# Designing a minibinder for a PspA/IM30 family protein

A lone phenylalanine stands out in this binding site, the only aromatic residue on a helical surface of small, aliphatic and polar side chains. The target is a PspA/IM30 family protein from a Deltaproteobacteria bacterium, and the sequence may represent just one domain.

Target sequence: MNDLTLGAAAAALDAELKRFDQIAELLSRLKLDSEKNLDRAARAVQEAAQSEEKVVAAVRDLVAAVARARERQEGQARSVAERAREVGTRRQELQTIVGSFAELGVEASAINLILKEGGNLGEAAERMEKIAGSAKTLRDDAENRDFAEAARQAESPRQQMLSARNKLKLVERKRENE

Starting binder: DEDELEIISIIVNNIANEFFKAFFKLFWDLVDDDDGEELLEEILSDDEDFDEIFEKALEKFKEKKKKEKKEEEEEEEK

This is the structural model for those sequences.
Amino acid sequence: MNDLTLGAAAAALDAELKRFDQIAELLSRLKLDSEKNLDRAARAVQEAAQSEEKVVAAVRDLVAAVARARERQEGQARSVAERAREVGTRRQELQTIVGSFAELGVEASAINLILKEGGNLGEAAERMEKIAGSAKTLRDDAENRDFAEAARQAESPRQQMLSARNKLKLVERKRENE
Amino acid sequence: DEDELEIISIIVNNIANEFFKAFFKLFWDLVDDDDGEELLEEILSDDEDFDEIFEKALEKFKEKKKKEKKEEEEEEEK
């Protein structure tokens, strides 16, 4: 019974205040010059007392509704603040993953320099394997953090790098057997 | 065998480009202004100056990350 919404409690108080005002206005206009009018005034005084009790109860109900609304809003505000911190954390995690793709691209490009300049093929193969391992770690980390698109983007270059490493090792074996 | 090394070099370059394209796809989702759309169009234009465009994109990504970190620190101080 005391669990009115804020709007309902405010409307109920307003109605009781209007009722009291009507009784008070009626009483103020009565001429106290006859037994009939004195009886009417006495009844109005009694009705005003009863109306005042209803105003007091409506005020208490409104105060309770305001308290409930405040508690609900404070709870919602805490929920929003927690979610905002989570959004910030998720953004930082995604930015780290995105940066790792750029780093892997740079590392892969650096292997091209070794291959073009006649550098150590063993070192190039080792770097290829390291990049593939890093891409696997990136895929697994992104999957574990529920960044499914980032995880999908890591898989094809990972597999291709392992294939390239295997091809390079065959070239290395041919040179050693000559 | 020189032909084999050149084929492997092409493959590695393609792999590097796949990593860079993944970076741009995921970076695009993080960009919230007009500069990001313009930069993405430059990157996708298949320009031979890809390294310069990539360095611009990487610098903008680092700048946005630093700016967001500053904004978080300022909000925590309030």

The 78-residue binder lays its first helix along the site, with further contacts from the following loop and its third helix. Residues numbered above 90 are the target's, and all others are the binder's. Every structure and binding effect here is predicted by computation, not measured in a laboratory. Each variant is made from, and compared with, the current lead, which is initially the starting binder.

## The middle of the first helix

What happens with Ala16→Gln, Phe19→Val, Phe20→Tyr and Phe23→Leu? Computed binding goes down sharply, and the binder has no reliable placement. In the current lead, Phe19 nestles among the target's Phe101, Leu104, Gly105, Ile131, Ala135 and Pro157. Ala16 meets Ala108, Phe20 covers Gly105 and Val106, and Phe23 rests on Val98 and Ala102. Valine may underfill the pocket and glutamine may crowd Ala108, but the edits cannot be judged separately.

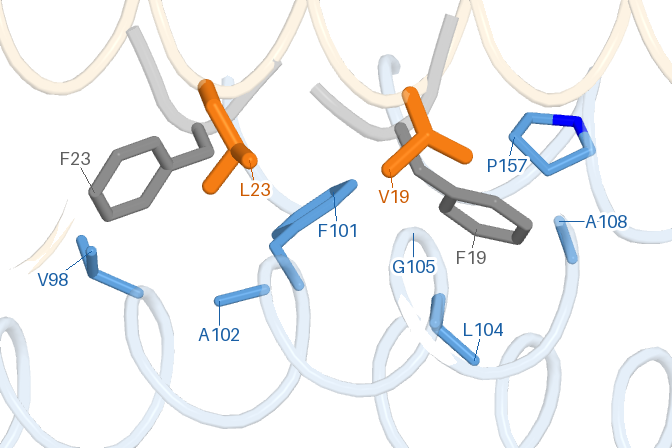
Phe19→Val and Phe23→Leu near the target's Val98, Phe101 and Leu104, with old side chains in gray, new ones in orange and target residues in blue. Dashes in these pictures mark polar contacts in a single prediction; a bond that most other predictions lack is treated as absent in the text.

How does the binder fare with Phe19→Asn and Leu26→Ile? It is predicted to bind far worse, and its position becomes uncertain. Leu26 originally lies against the target's Val98, Phe101, Glu149 and Ala150. Isoleucine keeps that hydrophobic character, so the likelier cause is the small, polar asparagine at 19, facing a pocket with few hydrogen-bonding partners.

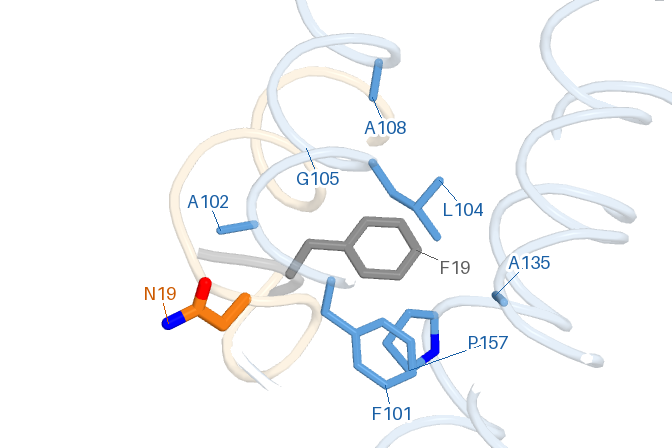
Phe19→Asn beside the target's Phe101, Leu104, Ala135 and Pro157.

What follows from Asn13→Pro, Ile15→Tyr, Glu18→Arg and Phe23→Arg? The modelled interface deteriorates severely, leaving no dependable structure of the complex. Asn13 only grazes the target's Asn112, but proline can disrupt a helix wherever it points. The other edits replace Ile15's fit against Pro157, Gln160 and Met161, Glu18's hydrogen bonds to Ser156 and Gln160, and Phe23's nonpolar contact. Any of these could contribute.

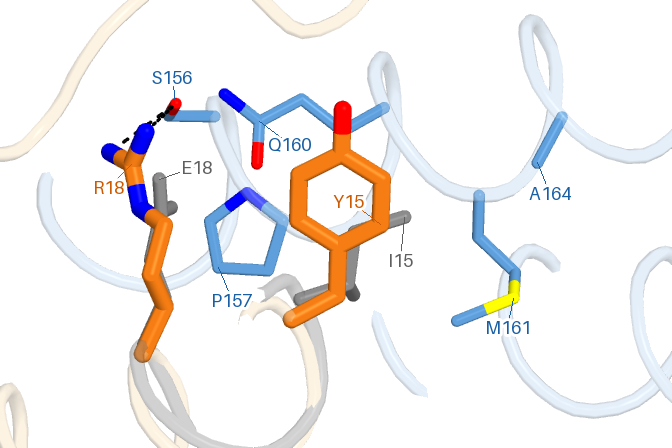
Ile15→Tyr and Glu18→Arg near the target's Ser156, Pro157, Gln160 and Met161.

What about Glu18→Leu and Phe19→Tyr, with Phe61→Asn and Lys65→Gln in the third helix? Predicted binding is reduced. Tyr19 keeps the target's Phe101, Leu104 and Pro157 and hydrogen-bonds to the backbone of Ala154 and Arg158, but loses Gly105, Ile131 and Ala135. Its hydroxyl may redirect the ring. Leu18 trades hydrogen bonds for contact with Pro157. Gln65 still meets Gln95, while Asn61 merely brushes it, where Phe61 covers Gln95, Val98 and Gly99. The binder's Ile15 also loses Pro157, and Glu72 its bond to Gln92.

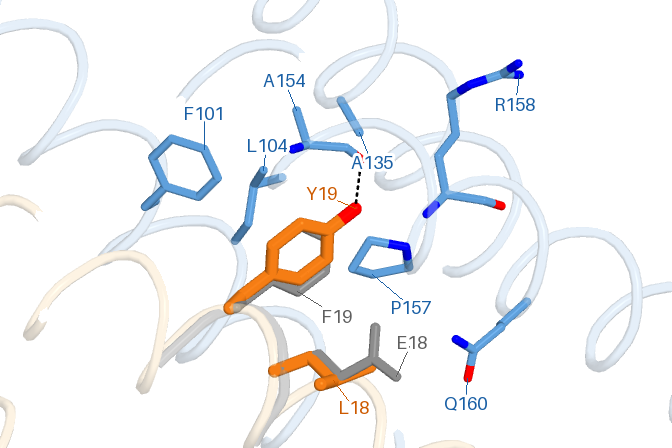
Phe19→Tyr and Glu18→Leu with the target's Phe101, Ala154, Pro157 and Arg158.

## The N-terminal turns and other points along the helices

How do Glu4→Asp, Leu5→Gly, Ser9→Ala and Lys25→Ile affect the binder? It is predicted to bind worse. Asp4 preserves the contact with the target's Val171 and the salt bridge to Lys174, and position 25 stays marginal. Gly5, however, gives up leucine's hold on Leu121 and Val171, and Ala9 keeps Leu115 but cannot make serine's hydrogen bond to Asn112. These losses, along with glycine's weak helix preference, plausibly explain the decline.

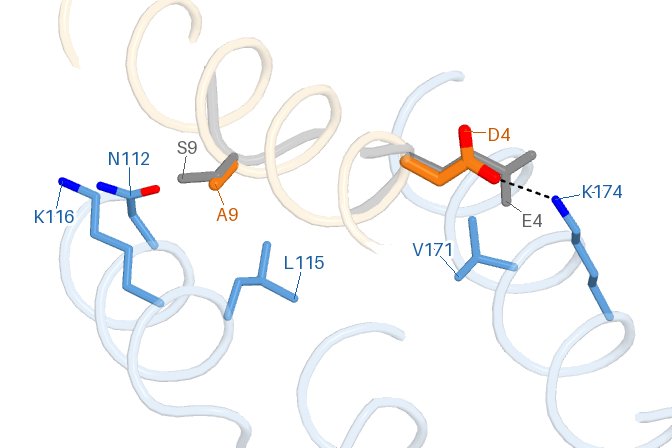
Ser9→Ala and Glu4→Asp near the target's Asn112, Leu115, Val171 and Lys174.

What comes of Ile8→Val, Glu18→Asp, Ala22→Val and Lys65→Arg? Computed binding goes down. Most partners are retained: the target's Lys167 and Leu168 at position 8, Phe101 and Gln153 at 22, and Gln95 at 65. The shorter Asp18 loses glutamate's hydrogen bonds. Although the binder's Leu58 gains Ala102, Glu4 and Leu5 leave Val171, and Leu5 leaves Leu121, suggesting that the helix tip sits less snugly.

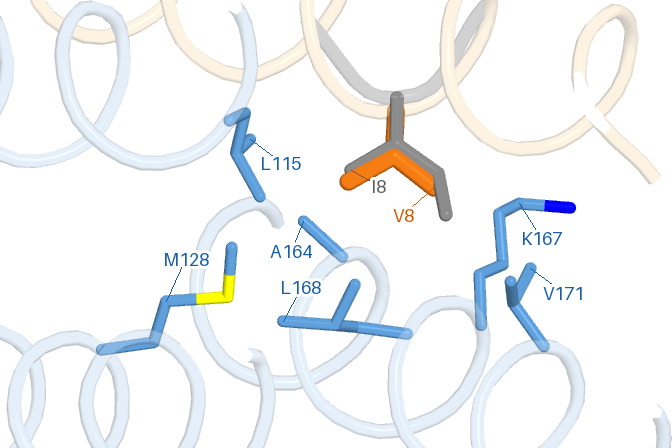
Ile8→Val beside the target's Lys167, Leu168 and Val171.

What is the effect of Ala22→Leu with Phe61→Ile? Predicted binding is greatly reduced, with no trustworthy arrangement of the two chains. Ala22 sits against the target's Phe101 and Gln153, where leucine may be too bulky. Isoleucine at 61 also removes the broad ring lying over Gln95, Val98 and Gly99, so either edit could be responsible.

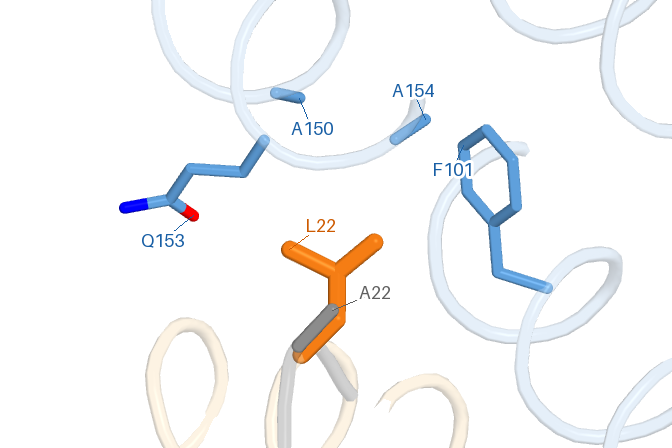
Ala22→Leu next to the target's Phe101, Ala150 and Gln153.

Where do Ser9→Ile and Lys65→His leave the design? Predicted binding is essentially unchanged. Ile9 drops the hydrogen bond to the target's Asn112, keeps Leu115 and reaches Lys116, while His65 adds a hydrogen bond to Gln95. The binder's Ile11 gains Lys167, but Glu4 and Leu5 lose their nonpolar contacts. Gains and losses appear to balance, and the starting binder remains the current lead.

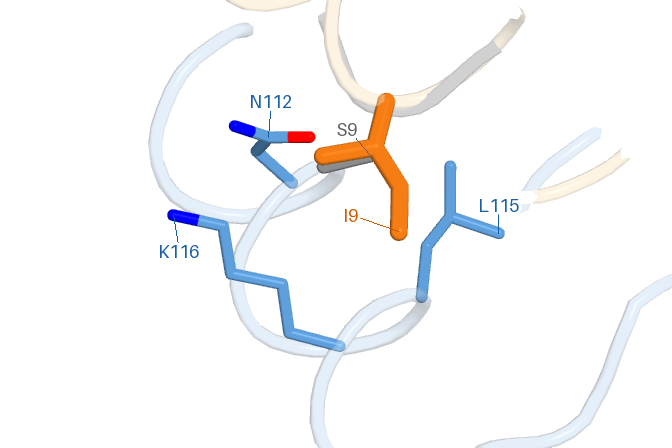
Ser9→Ile with the target's Asn112, Leu115 and Lys116.

## The face toward Phe101 and Pro157

What do Glu18→Lys, Ala22→Val, Phe23→Tyr and Leu58→Arg do together? The modelled interface deteriorates. Lys18 still bonds to the target's Gln160 but not Ser156. Val22 and Tyr23 keep their predecessors' partners, and Arg58 loses leucine's faint touch on Ala102. The binder's Phe50 gains Ser163, Ala164 and Lys167, while Glu4 loses Val171 and Lys174, and Leu26 loses Phe101. Such scattered changes suggest that the whole binder shifts.

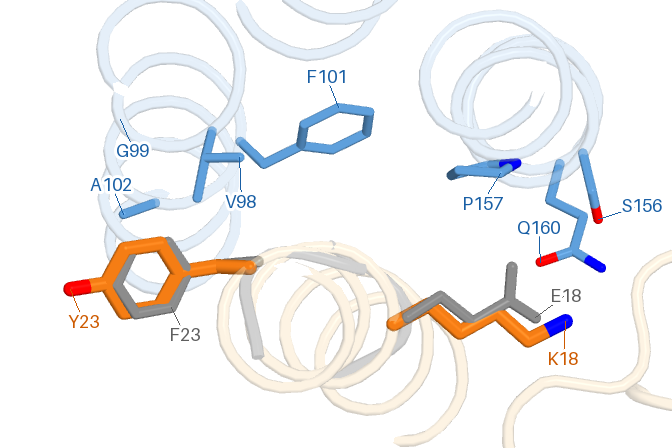
Phe23→Tyr and Glu18→Lys near the target's Val98, Ala102, Ser156 and Gln160.

How does Ala22→Leu fare alongside Ile11→Asp? This variant is predicted to bind much worse, and its placement is unresolved. Ile11 only skims the target's Ala164 and Lys167, though a charge there could still be costly. Both variants with Leu22 suffer heavily, which supports, without proving, the idea that there is little room beside Phe101.

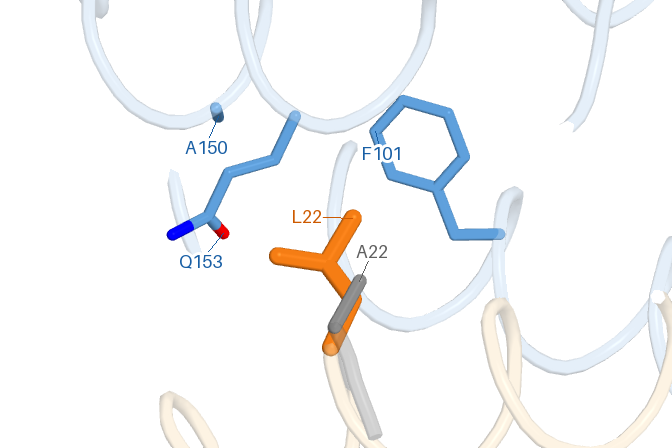
Ala22→Leu facing the target's Phe101 and Gln153.

What results from Glu4→Trp, Glu18→Leu, Phe19→Leu and Lys25→Tyr? Computed binding goes down steeply, and no convincing complex emerges. Lys25 has little contact to lose, but the edits remove the charge that pairs with the target's Lys174 and the group that bonds to Ser156 and Gln160. Leu19 is nonpolar yet lacks a flat ring. Together with the earlier edits at 19, this suggests that the pocket needs shape as well as hydrophobicity.

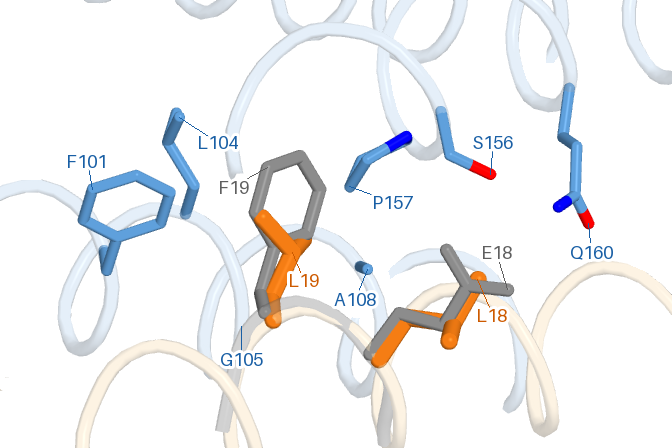
Phe19→Leu and Glu18→Leu among the target's Phe101, Leu104, Pro157 and Gln160.

What changes with Val12→Phe and Ala22→Asn? Predicted binding is drastically reduced, and the model cannot settle on where the binder sits. In the current lead, Val12 fits against the target's Ile111 and Ala22 against Phe101 and Gln153. Both edits enlarge compact side chains that face the target, so they may prop the helices apart.

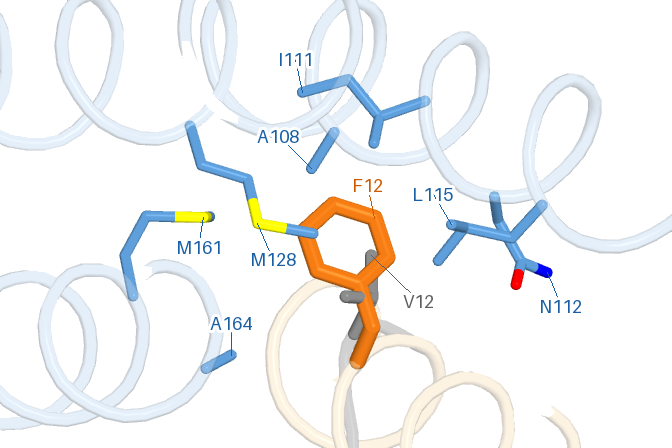
Val12→Phe near the target's Ala108, Ile111, Leu115 and Met161.

## The loop and both ends of the first helix

How does the design respond to Glu18→Gln, Leu26→Asn, Leu30→Phe and Lys64→Tyr? The modelled interface is about as good as before, so the current lead stays. Gln18 keeps the bond to the target's Gln160, loses Ser156 and touches Pro157. Asn26 exchanges leucine's packing for a hydrogen bond to Gln153. In the loop, Phe30 adds Arg91 and Val98 to the existing Leu94 and Gln95 contacts. Tyr64 bonds to Arg91 and leans on Gln95, where lysine has no lasting contact. The added contacts bring no net benefit.

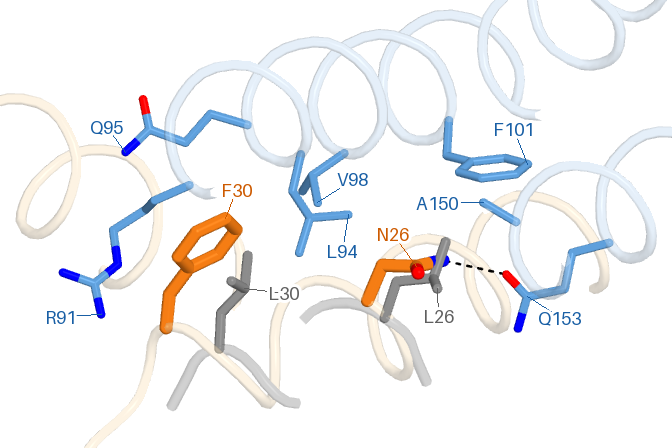
Leu26→Asn and Leu30→Phe with the target's Arg91, Leu94, Val98 and Gln153.

What happens when Leu26→Asn is paired with Phe20→Lys? The variant is predicted to bind better and becomes the current lead, carrying both edits forward. Lys20 keeps the target's Gly105, gives up Val106 and hydrogen-bonds to Ser109. Asn26 again bonds to Gln153. The binder's Glu18 gains Pro157, and Phe23 gains Phe101. Polar groups seem to suit these edges of the hydrophobic patch, although neither edit is tested alone.

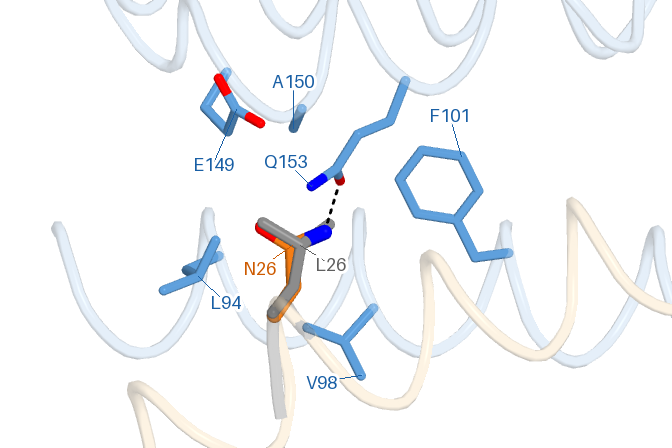
Leu26→Asn near the target's Val98, Phe101 and Gln153.

What do Ile15→His, Glu18→Ser, Lys25→Asn and Lys65→Ser do to this current lead? Computed binding goes down a long way. His15 keeps the target's Pro157 and Gln160 but loses Met161, and Ser18 touches Pro157 without bonding to Gln160. Positions 25 and 65 remain marginal, while Asn26 gains Val98. The weaker grip around Gln160 and Met161 is a plausible cause, though the contact changes look modest for so large a drop.

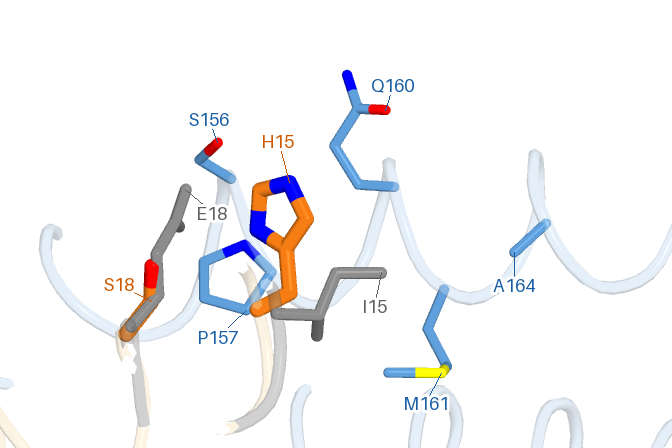
Ile15→His and Glu18→Ser beside the target's Pro157, Gln160 and Met161.

And what of Glu4→Asp, Ile8→Leu, Asn13→Glu and Leu30→Phe? Predicted binding is improved, and all four edits pass into the current lead. Leu8 adds the target's Ala164 to Lys167 and Leu168, perhaps filling that surface better. Asp4 keeps Val171 but loses the Lys174 salt bridge, and Glu13, like asparagine, hardly reaches Asn112. Phe30 meets Arg91, Leu94 and Gln95, as Leu30 does in the preceding lead. Elsewhere, Asn26 gains Val98 and the backbone of Asp29 bonds to Arg91, while Ser9 loses Leu115 and Phe23 loses Phe101. The contacts single out no one cause.

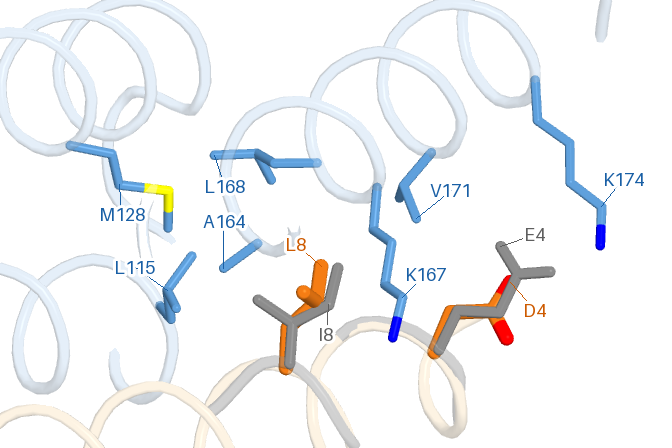
Ile8→Leu and Glu4→Asp near the target's Ala164, Leu168, Val171 and Lys174.

## The whole interface

This last variant is the best overall. It carries Glu4→Asp, Ile8→Leu, Asn13→Glu, Phe20→Lys, Leu26→Asn and Leu30→Phe, and is predicted to bind far better than the starting binder, with a confidently modelled interface.

Final binder: DEDDLEILSIIVENIANEFKKAFFKNFWDFVDDDDGEELLEEILSDDEDFDEIFEKALEKFKEKKKKEKKEEEEEEEK

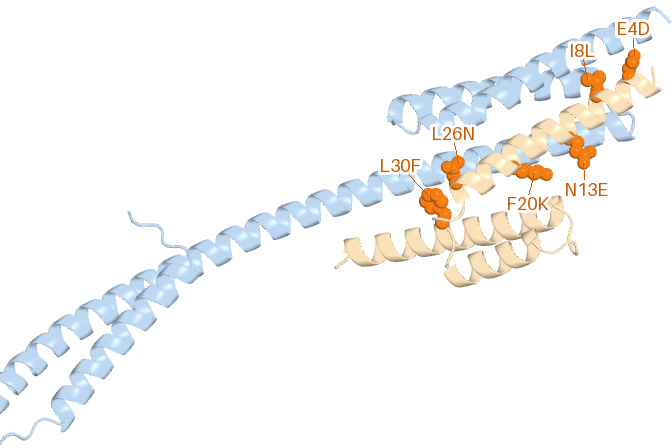
The final complex, with the target in pale blue, the binder in pale orange and side chains that differ from the start as orange spheres.

The predictions favor a long helix with a closely fitted hydrophobic center. Binder Phe19 fills the pocket beside the target's Phe101, with compact residues at 12, 16 and 22 and an aliphatic side chain at 15 against Met161. Leucines at 5 and 8 cover the patch around Leu121, Leu168 and Val171. At the other end, phenylalanines at 23, 30, 54 and 61 cover the stretch from Arg91 to Val106.

Around this center, the predictions favor polar side chains that can reach a partner: Glu18 for the target's Ser156 and Gln160, Lys20 for Ser109, and Asp1 and Glu2 for Arg175. Asparagine suits position 26, near Val98 and Gln153, while positions 9 and 65 tolerate some change.

Because the edits always come in groups, the cautions are inferences. The predictions argue against replacing Phe19, enlarging residue 12 or 22, putting a polar ring at 15, shortening Glu18, or placing glycine or proline within the first helix.